The target was an addiction module antidote protein of the HigA family, from the Terrabacteria group.

Target sequence: MRVPTNRRPPHPGRILRKYFLDNLGIDQQQLANGIGVEYKRINSIVNERRDISEDTALRLAKYFGNTPGFWLNLQSVYNLYKAEQKVREELDKIRTFTVSSCTSEQIESDRITNIDKGDSSILANSPRDD

Starting binder sequence: PSLEELARELRRLLRAIAEEGSEEARERILRRFGVEDINVEIAVSIFRNGDADEFIEAIAHVAQLREAQQQ

The predicted pose of the binder on its target:
Amino acid sequence: MRVPTNRRPPHPGRILRKYFLDNLGIDQQQLANGIGVEYKRINSIVNERRDISEDTALRLAKYFGNTPGFWLNLQSVYNLYKAEQKVREELDKIRTFTVSSCTSEQIESDRITNIDKGDSSILANSPRDD
Amino acid sequence: PSLEELARELRRLLRAIAEEGSEEARERILRRFGVEDINVEIAVSIFRNGDADEFIEAIAHVAQLREAQQQ
């Protein structure tokens, strides 16, 4: 599987708090005022109770001089990790679609030669009767 | 690549910028880790403060996902 799930990524609110607010000496009220949002939004994000939305990502990127992608990618990685942990068993049941042309060609050939299986079935994908 | 490999490389590149001002390291961070998504001056400041482990790990996770999506 190509999803990177070896270790739990930190919540983006922890990155915001530790590395942007604390590291730069900015408190939560100052940030809220600077980006024009309610204090409760910032407090909820840095306490890992709220996701960084696209709206918030745009505001943070403008304020800190990075990109919305920085924040959204952090949120995505965290959300993907959590989702994968929750659905791992169901994911293991899903078979990756393959494009093996050998198998596909054989199926198409059998379907053409089996017109007299009657159905009429026919289906579908050979629009000779549609 | 593994998270450990990506984290080790990012730490090495940040050190090269912080200690030597390496332009090669800045460009490599851009291409591998998306420096335009990261304010490199903030990242170097975090590295110099000596406790950048969670930051580096977070960026390594993003880089790992980006490479998986492009394969």

All structures and binding changes described here came from a computational model, and none was measured.

## Mutant 1

E36→W, I38→L, A58→M and L65→M, applied to the starting binder, yielded a much looser predicted binder. Binder A58 had rested against target P10 and I15. The longer methionine reached P9, P10 and L74 instead, while residue 38 left target F70 and residue 65 lost target L80. No mutation could be blamed individually, and the starting design remained the parent sequence.

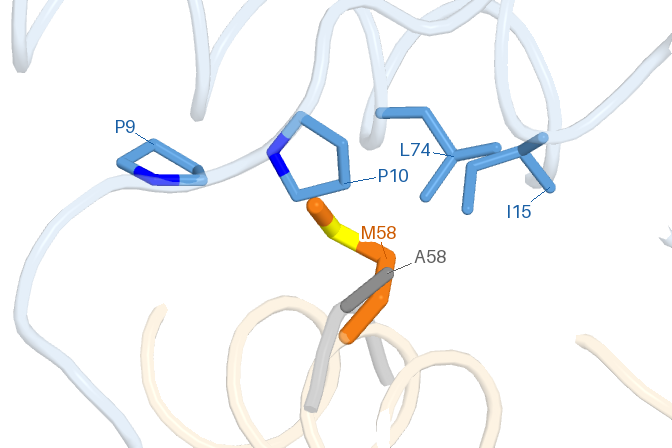
A58→M near target P9, P10, I15 and L74, with the old side chain gray, the new one orange and target residues blue. Each close-up shows one of several predicted models, with close polar atoms joined by dashes; the text counts only contacts that most of the models share.

## Mutant 2

Carrying A58→L alone, the binder was predicted to bind much worse than the parent sequence. Leucine kept target P10 and I15 and added L74, but binder H61 and Q64, farther along helix 4, lost target P9 and P4. The extra bulk probably kept the helix from seating closely.

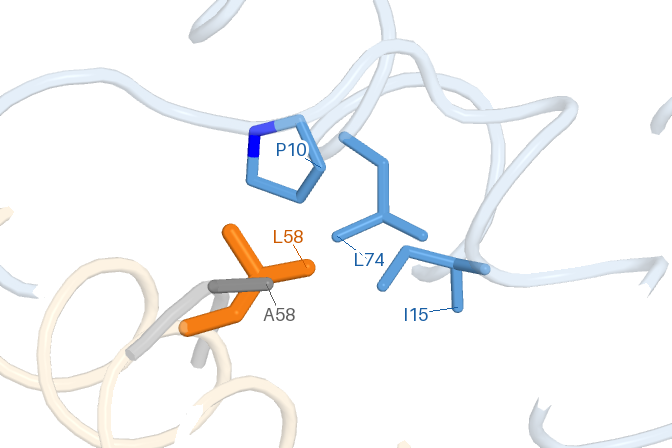
A58→L beside target P10, I15 and L74.

## Mutant 3

Relative to the parent sequence, N39→D, N49→R and L65→Y made the predicted interaction stronger. The binder shifted position. In helix 3, N39 had only grazed target N66, whereas aspartate hydrogen-bonded to N66 and T67 and lay against F70. R49 bonded to the backbone of target N23, and Y65 covered target V77 and L80 as leucine had. The gain could not be apportioned, and all three mutations were carried forward.

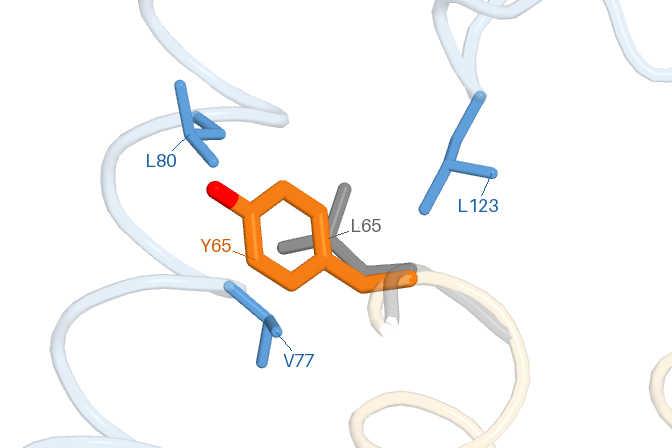
L65→Y near target V77 and L80, with the old binder superimposed on the new pose.

## Mutant 4

E54→M was predicted to be beneficial for binding. This helix 4 glutamate had formed salt bridges with target R14 and K18. With the pose shifted, methionine lay against P10, I15, Y19, R14 and K18. Arginine and lysine have long nonpolar stems, so hydrophobic packing plausibly made up for the lost charge pairing. This mutant became the parent sequence.

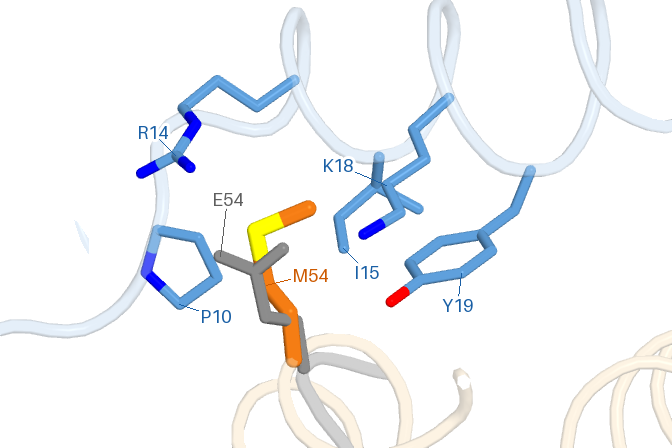
E54→M among target P10, R14, I15, K18 and Y19.

## Mutant 5

Following D39→N, A43→F and Y65→Q, the binder bound much more weakly in the model. Residue 39 lost its hydrogen bond to target N66, and the new F43 merely brushed target F70. Binder Y65 had by now spanned target S76, V77 and L80, but glutamine reached only V77. The parent sequence was kept.

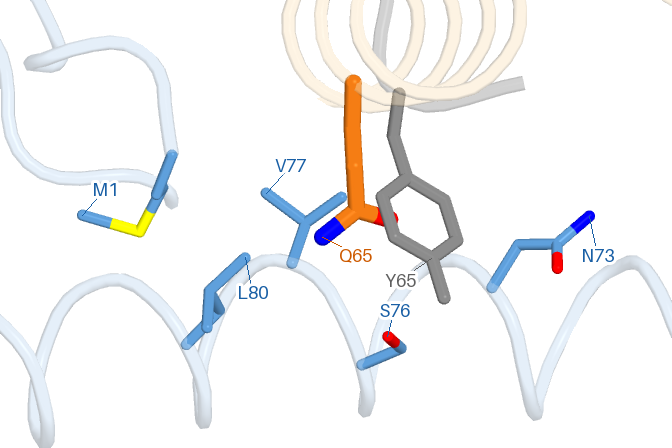
Y65→Q near target S76, V77 and L80.

## Mutant 6

L3→V, D39→N and A58→S yielded a looser predicted binder. Here N39 still hydrogen-bonded to target N66 and added T67, so missing bonds at that position were not the explanation. V3, in helix 1, largely withdrew from target R7, and S58 lost target P10. A hydroxyl may have been poorly suited to that nonpolar site.

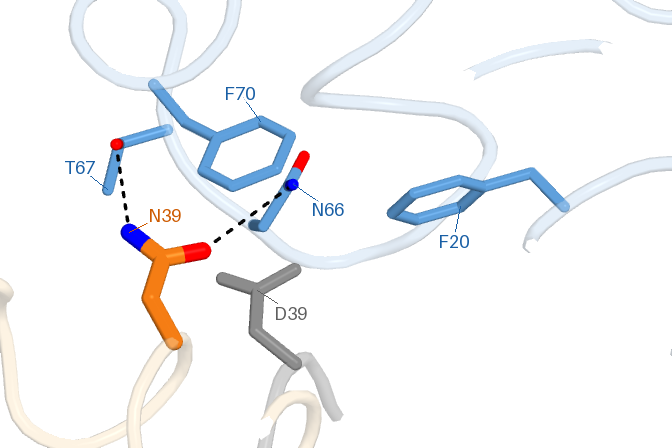
D39→N near target N66, T67 and F70.

## Mutant 7

Carrying E36→Y, I38→L, A52→V and Y65→L, the binder was expected to bind far worse. In the parent sequence, binder E36 and I38 had touched the target around N66, A52 had sat near Y19, and Y65 had covered V77 and L80. The mutant could not be placed reliably, so its contacts offered no explanation.

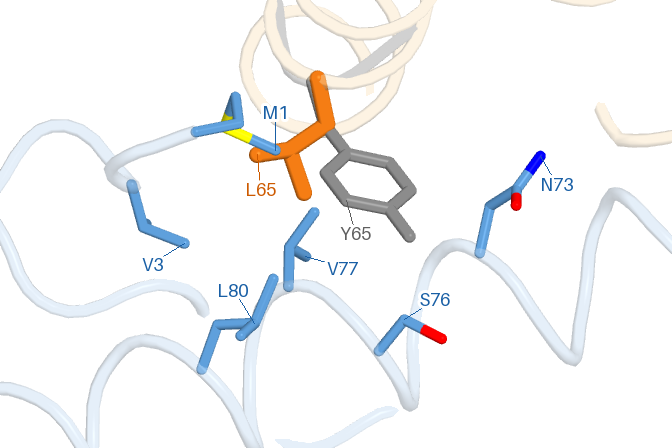
Y65→L near target S76, V77 and L80, with the mutant superimposed on the earlier pose.

## Mutant 8

D39→H, D51→Y, M54→D and H61→M made the predicted interaction much weaker. They replaced the binder side chains that had bonded to target N66, paired with K18, covered I15 and touched P9, respectively. Aspartate was perhaps too short to fill site 54, but the binding geometry was too uncertain to tell.

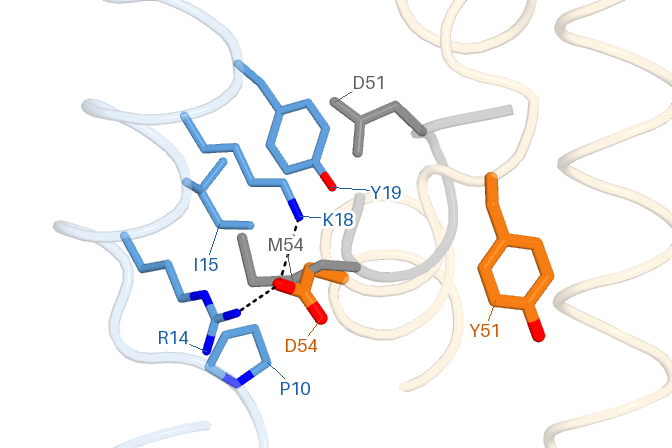
M54→D and D51→Y near target R14, I15, K18 and Y19.

## Mutant 9

A52→L was predicted to be strongly detrimental. Both alanine and leucine, at the start of helix 4, made only glancing contact with target Y19. Binder Y65 lost target S76, but other contacts appeared, leaving the size of the drop unexplained. Leucine may have crowded the binder's own fold.

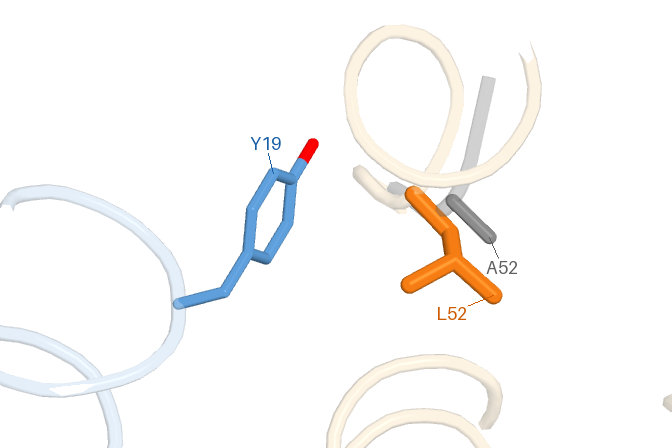
A52→L beside target Y19.

## Mutant 10

Following E4→Y, I38→V, I42→D and F55→I, modelled binding was much weaker, and no dependable pose emerged. Binder I42 had lain against target F20 and L24, where a charge would be costly to bury. The aromatic ring between target Y19 and F70 and the salt bridge from binder E4 to target R7 were also removed, so several causes were plausible.

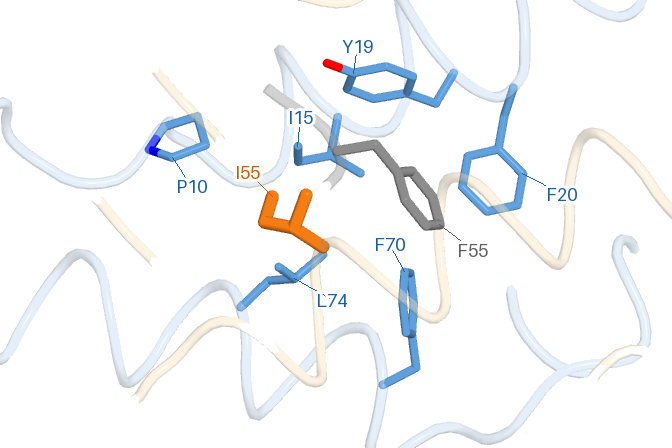
F55→I near target I15, Y19, F20 and F70.

## Mutant 11

I38→V, I46→V, E57→M and A68→V yielded a far looser predicted binder, again without a trustworthy pose. The shortened isoleucines had touched target G65 and N66 (I38) and Y19 (I46). Binder E57 had only skimmed target R7 and R8, and A68 had made no lasting contact. These modest interactions did not reveal the cause.

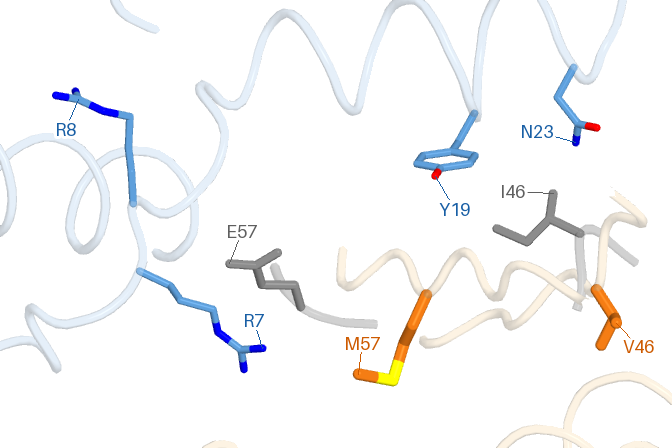
E57→M and I46→V near target R7, R8, Y19 and N23, with the mutant superimposed on the earlier pose.

## Mutant 12

Carrying D39→N, D51→G, M54→E and Y65→Q, the binder was predicted to bind much worse. E54 regained salt bridges to target R14 and K18 but lacked methionine's contacts with P10 and I15. G51 could not pair with K18, N39 lost the bond to target N66, and Q65 again reached only target V77. D39→N and Y65→Q had also coincided in mutant 5, casting suspicion on that pair.

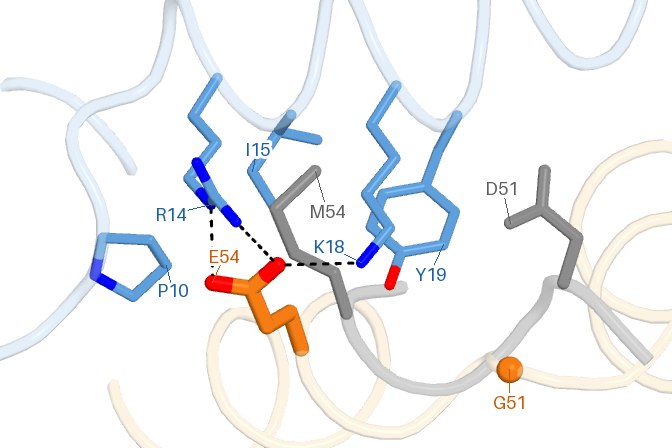
M54→E and D51→G near target R14, K18 and Y19.

## Mutant 13

D39→T, F55→M and Y65→H made the computed interaction much weaker. T39 lost the hydrogen bond to target N66, M55 traded target F70 for F20, and H65 gained target N73 but lost S76 and L80. Binder V35 and I59 also left F70, suggesting a broad loss of packing around that ring.

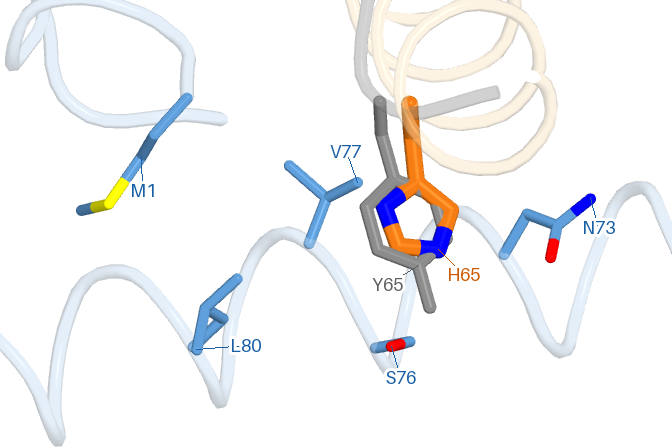
Y65→H near target N73, S76, V77 and L80.

## Mutant 14

M54→Q was predicted to be detrimental to binding. The pose moved, and glutamine retained only target Y19, losing P10, R14, I15 and K18. Although similar in length to methionine, it apparently supplied neither that residue's nonpolar packing nor glutamate's charge pairing.

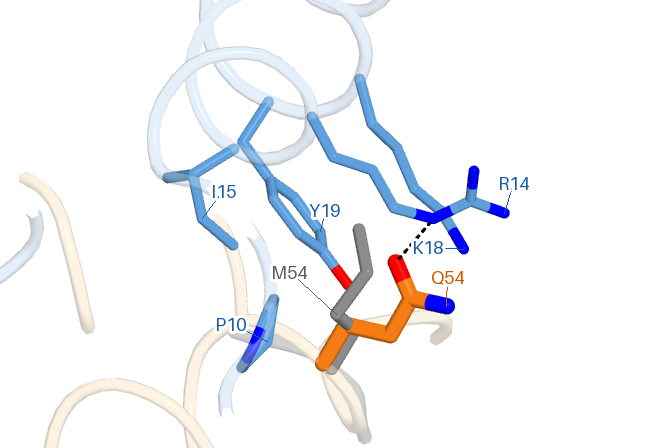
M54→Q among target P10, R14, I15, K18 and Y19.

## Mutant 15

Following L3→Q, D39→P, H61→S and A68→M, the binder was expected to bind far more weakly. It shifted, with Q3 losing target R7, S61 losing target P9, and M68 finding no partner. P39 gave up the hydrogen bond to target N66 and, lacking a backbone NH, may also have disturbed helix 3.

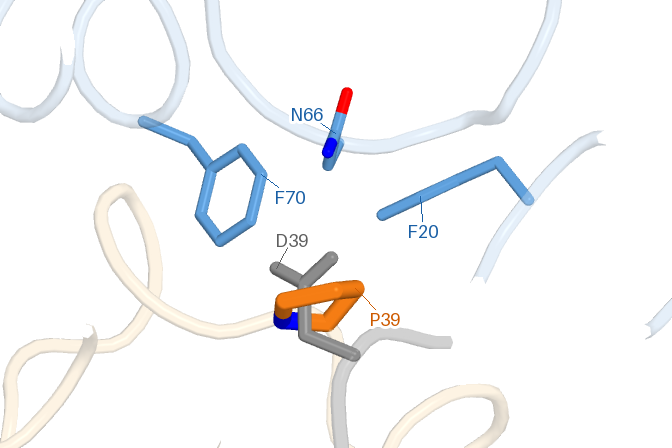
D39→P near target F20, N66 and F70.

## Mutant 16

D51→G yielded a binder predicted to be roughly equivalent to the parent sequence. This loop residue lost its salt bridge to target K18 but kept a backbone hydrogen bond to Y19. The charge pair seemed dispensable, as solvent-exposed ones often are, which made D51→G an unlikely sole cause of mutant 12's decline. It was not carried forward.

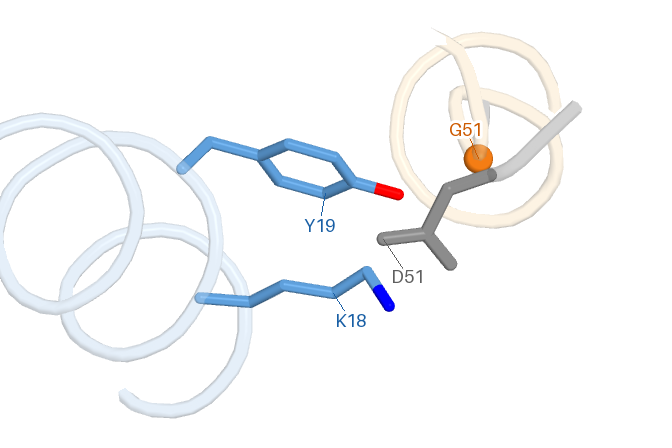
D51→G beside target K18 and Y19.

## Mutant 17

Carrying I46→V, the binder was predicted to bind much like the parent sequence, which was retained. Despite a change in pose, valine still rested on target Y19 from helix 3. A smaller branched side chain appeared sufficient, so mutant 11's decline probably involved its other mutations.

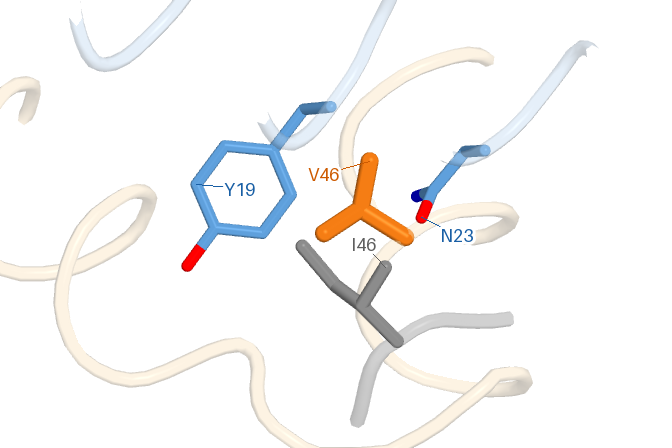
I46→V near target Y19 and N23.

## Mutant 18

I38→K, F55→M and H61→L made the predicted interaction neither clearly stronger nor weaker. K38 only brushed the target around N66, M55 kept target Y19 but lost F70, and L61 preserved the contact with target P9. In the shifted pose, new hydrogen bonds from binder D39 to target T67 may have offset the losses. The parent sequence stayed unchanged.

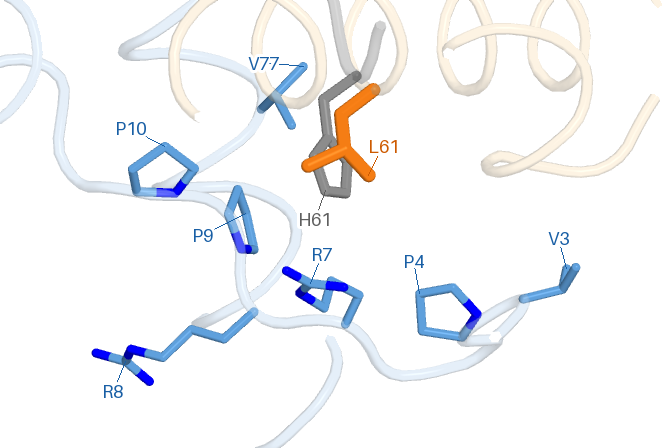
H61→L near target R7, P9 and P10.

## Mutant 19

E36→A, M54→E, H61→Q and R66→L were together predicted to be beneficial. Q61 kept target P9 and added a hydrogen bond to the backbone of R7. Binder L66 settled against target N73, which arginine had scarcely reached, while A36 kept target N66 but lost T67. E54 paired with target R14 and K18, hydrogen-bonded to Y19 and, unlike in mutant 12, touched P10. Glutamate's value may have depended on its neighbours, or the other mutations may have outweighed a cost. All four were kept.

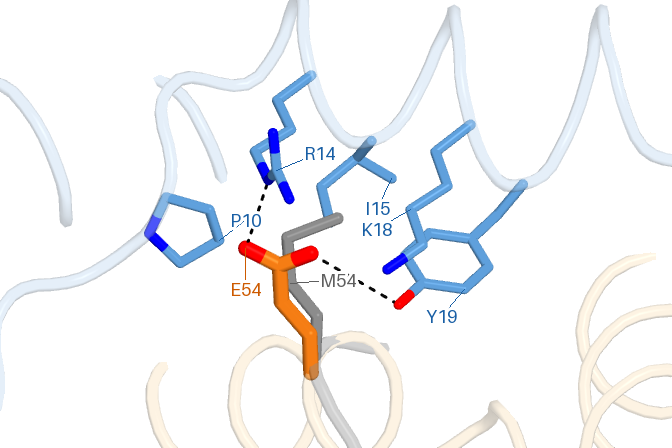
M54→E among target P10, R14, I15, K18 and Y19.

## The final design

Mutant 19 was the best design overall, with a confidently modelled interface and far better predicted binding than the start. It differed by E36→A, N39→D, N49→R, H61→Q, L65→Y and R66→L, position 54 having returned to glutamate.

Final sequence: PSLEELARELRRLLRAIAEEGSEEARERILRRFGVADIDVEIAVSIFRRGDADEFIEAIAQVAQYLEAQQQ

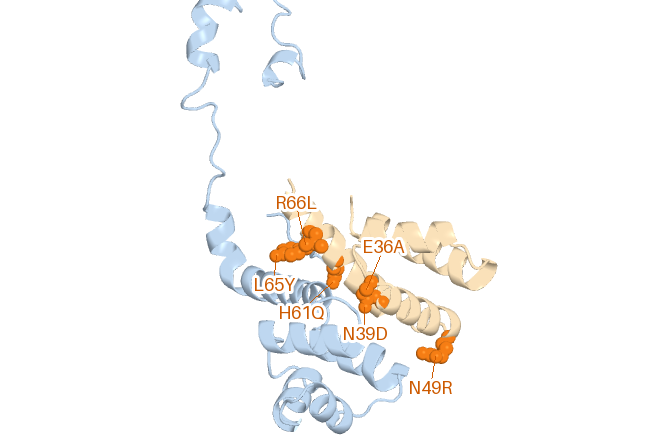
The final complex, with the target pale blue, the binder pale orange and side chains differing from the start as orange spheres.

## What the predictions favored

The predictions favored nonpolar side chains from binder helices 3 and 4 against the target's hydrophobic surface: I42 on F20, isoleucine or valine at 46 on Y19, F55 and I59 on F70, and V62 on L74. Binder position 58, facing target P10, favored small alanine, and leucine was strongly disfavored both there and at 52.

Position 54 favored a long side chain that could either pack on target P10 and I15 or pair with R14 and K18. Methionine won the isolated comparisons with glutamate and glutamine, although glutamate served in the best combination.

The predictions also favored keeping binder D39 against target N66 and F70, and Y65 across target S76, V77 and L80. Every mutant that replaced either fared worse, though always with other mutations present. R49 near target N23, Q61 bonding to the target R7 backbone and L66 on target N73 were likewise supported only in combination, while the salt bridge from binder D51 appeared optional. The changes to avoid were added bulk at 52 or 58, glutamine at 54 and, more tentatively, a charge at 42 or the loss of D39 or Y65.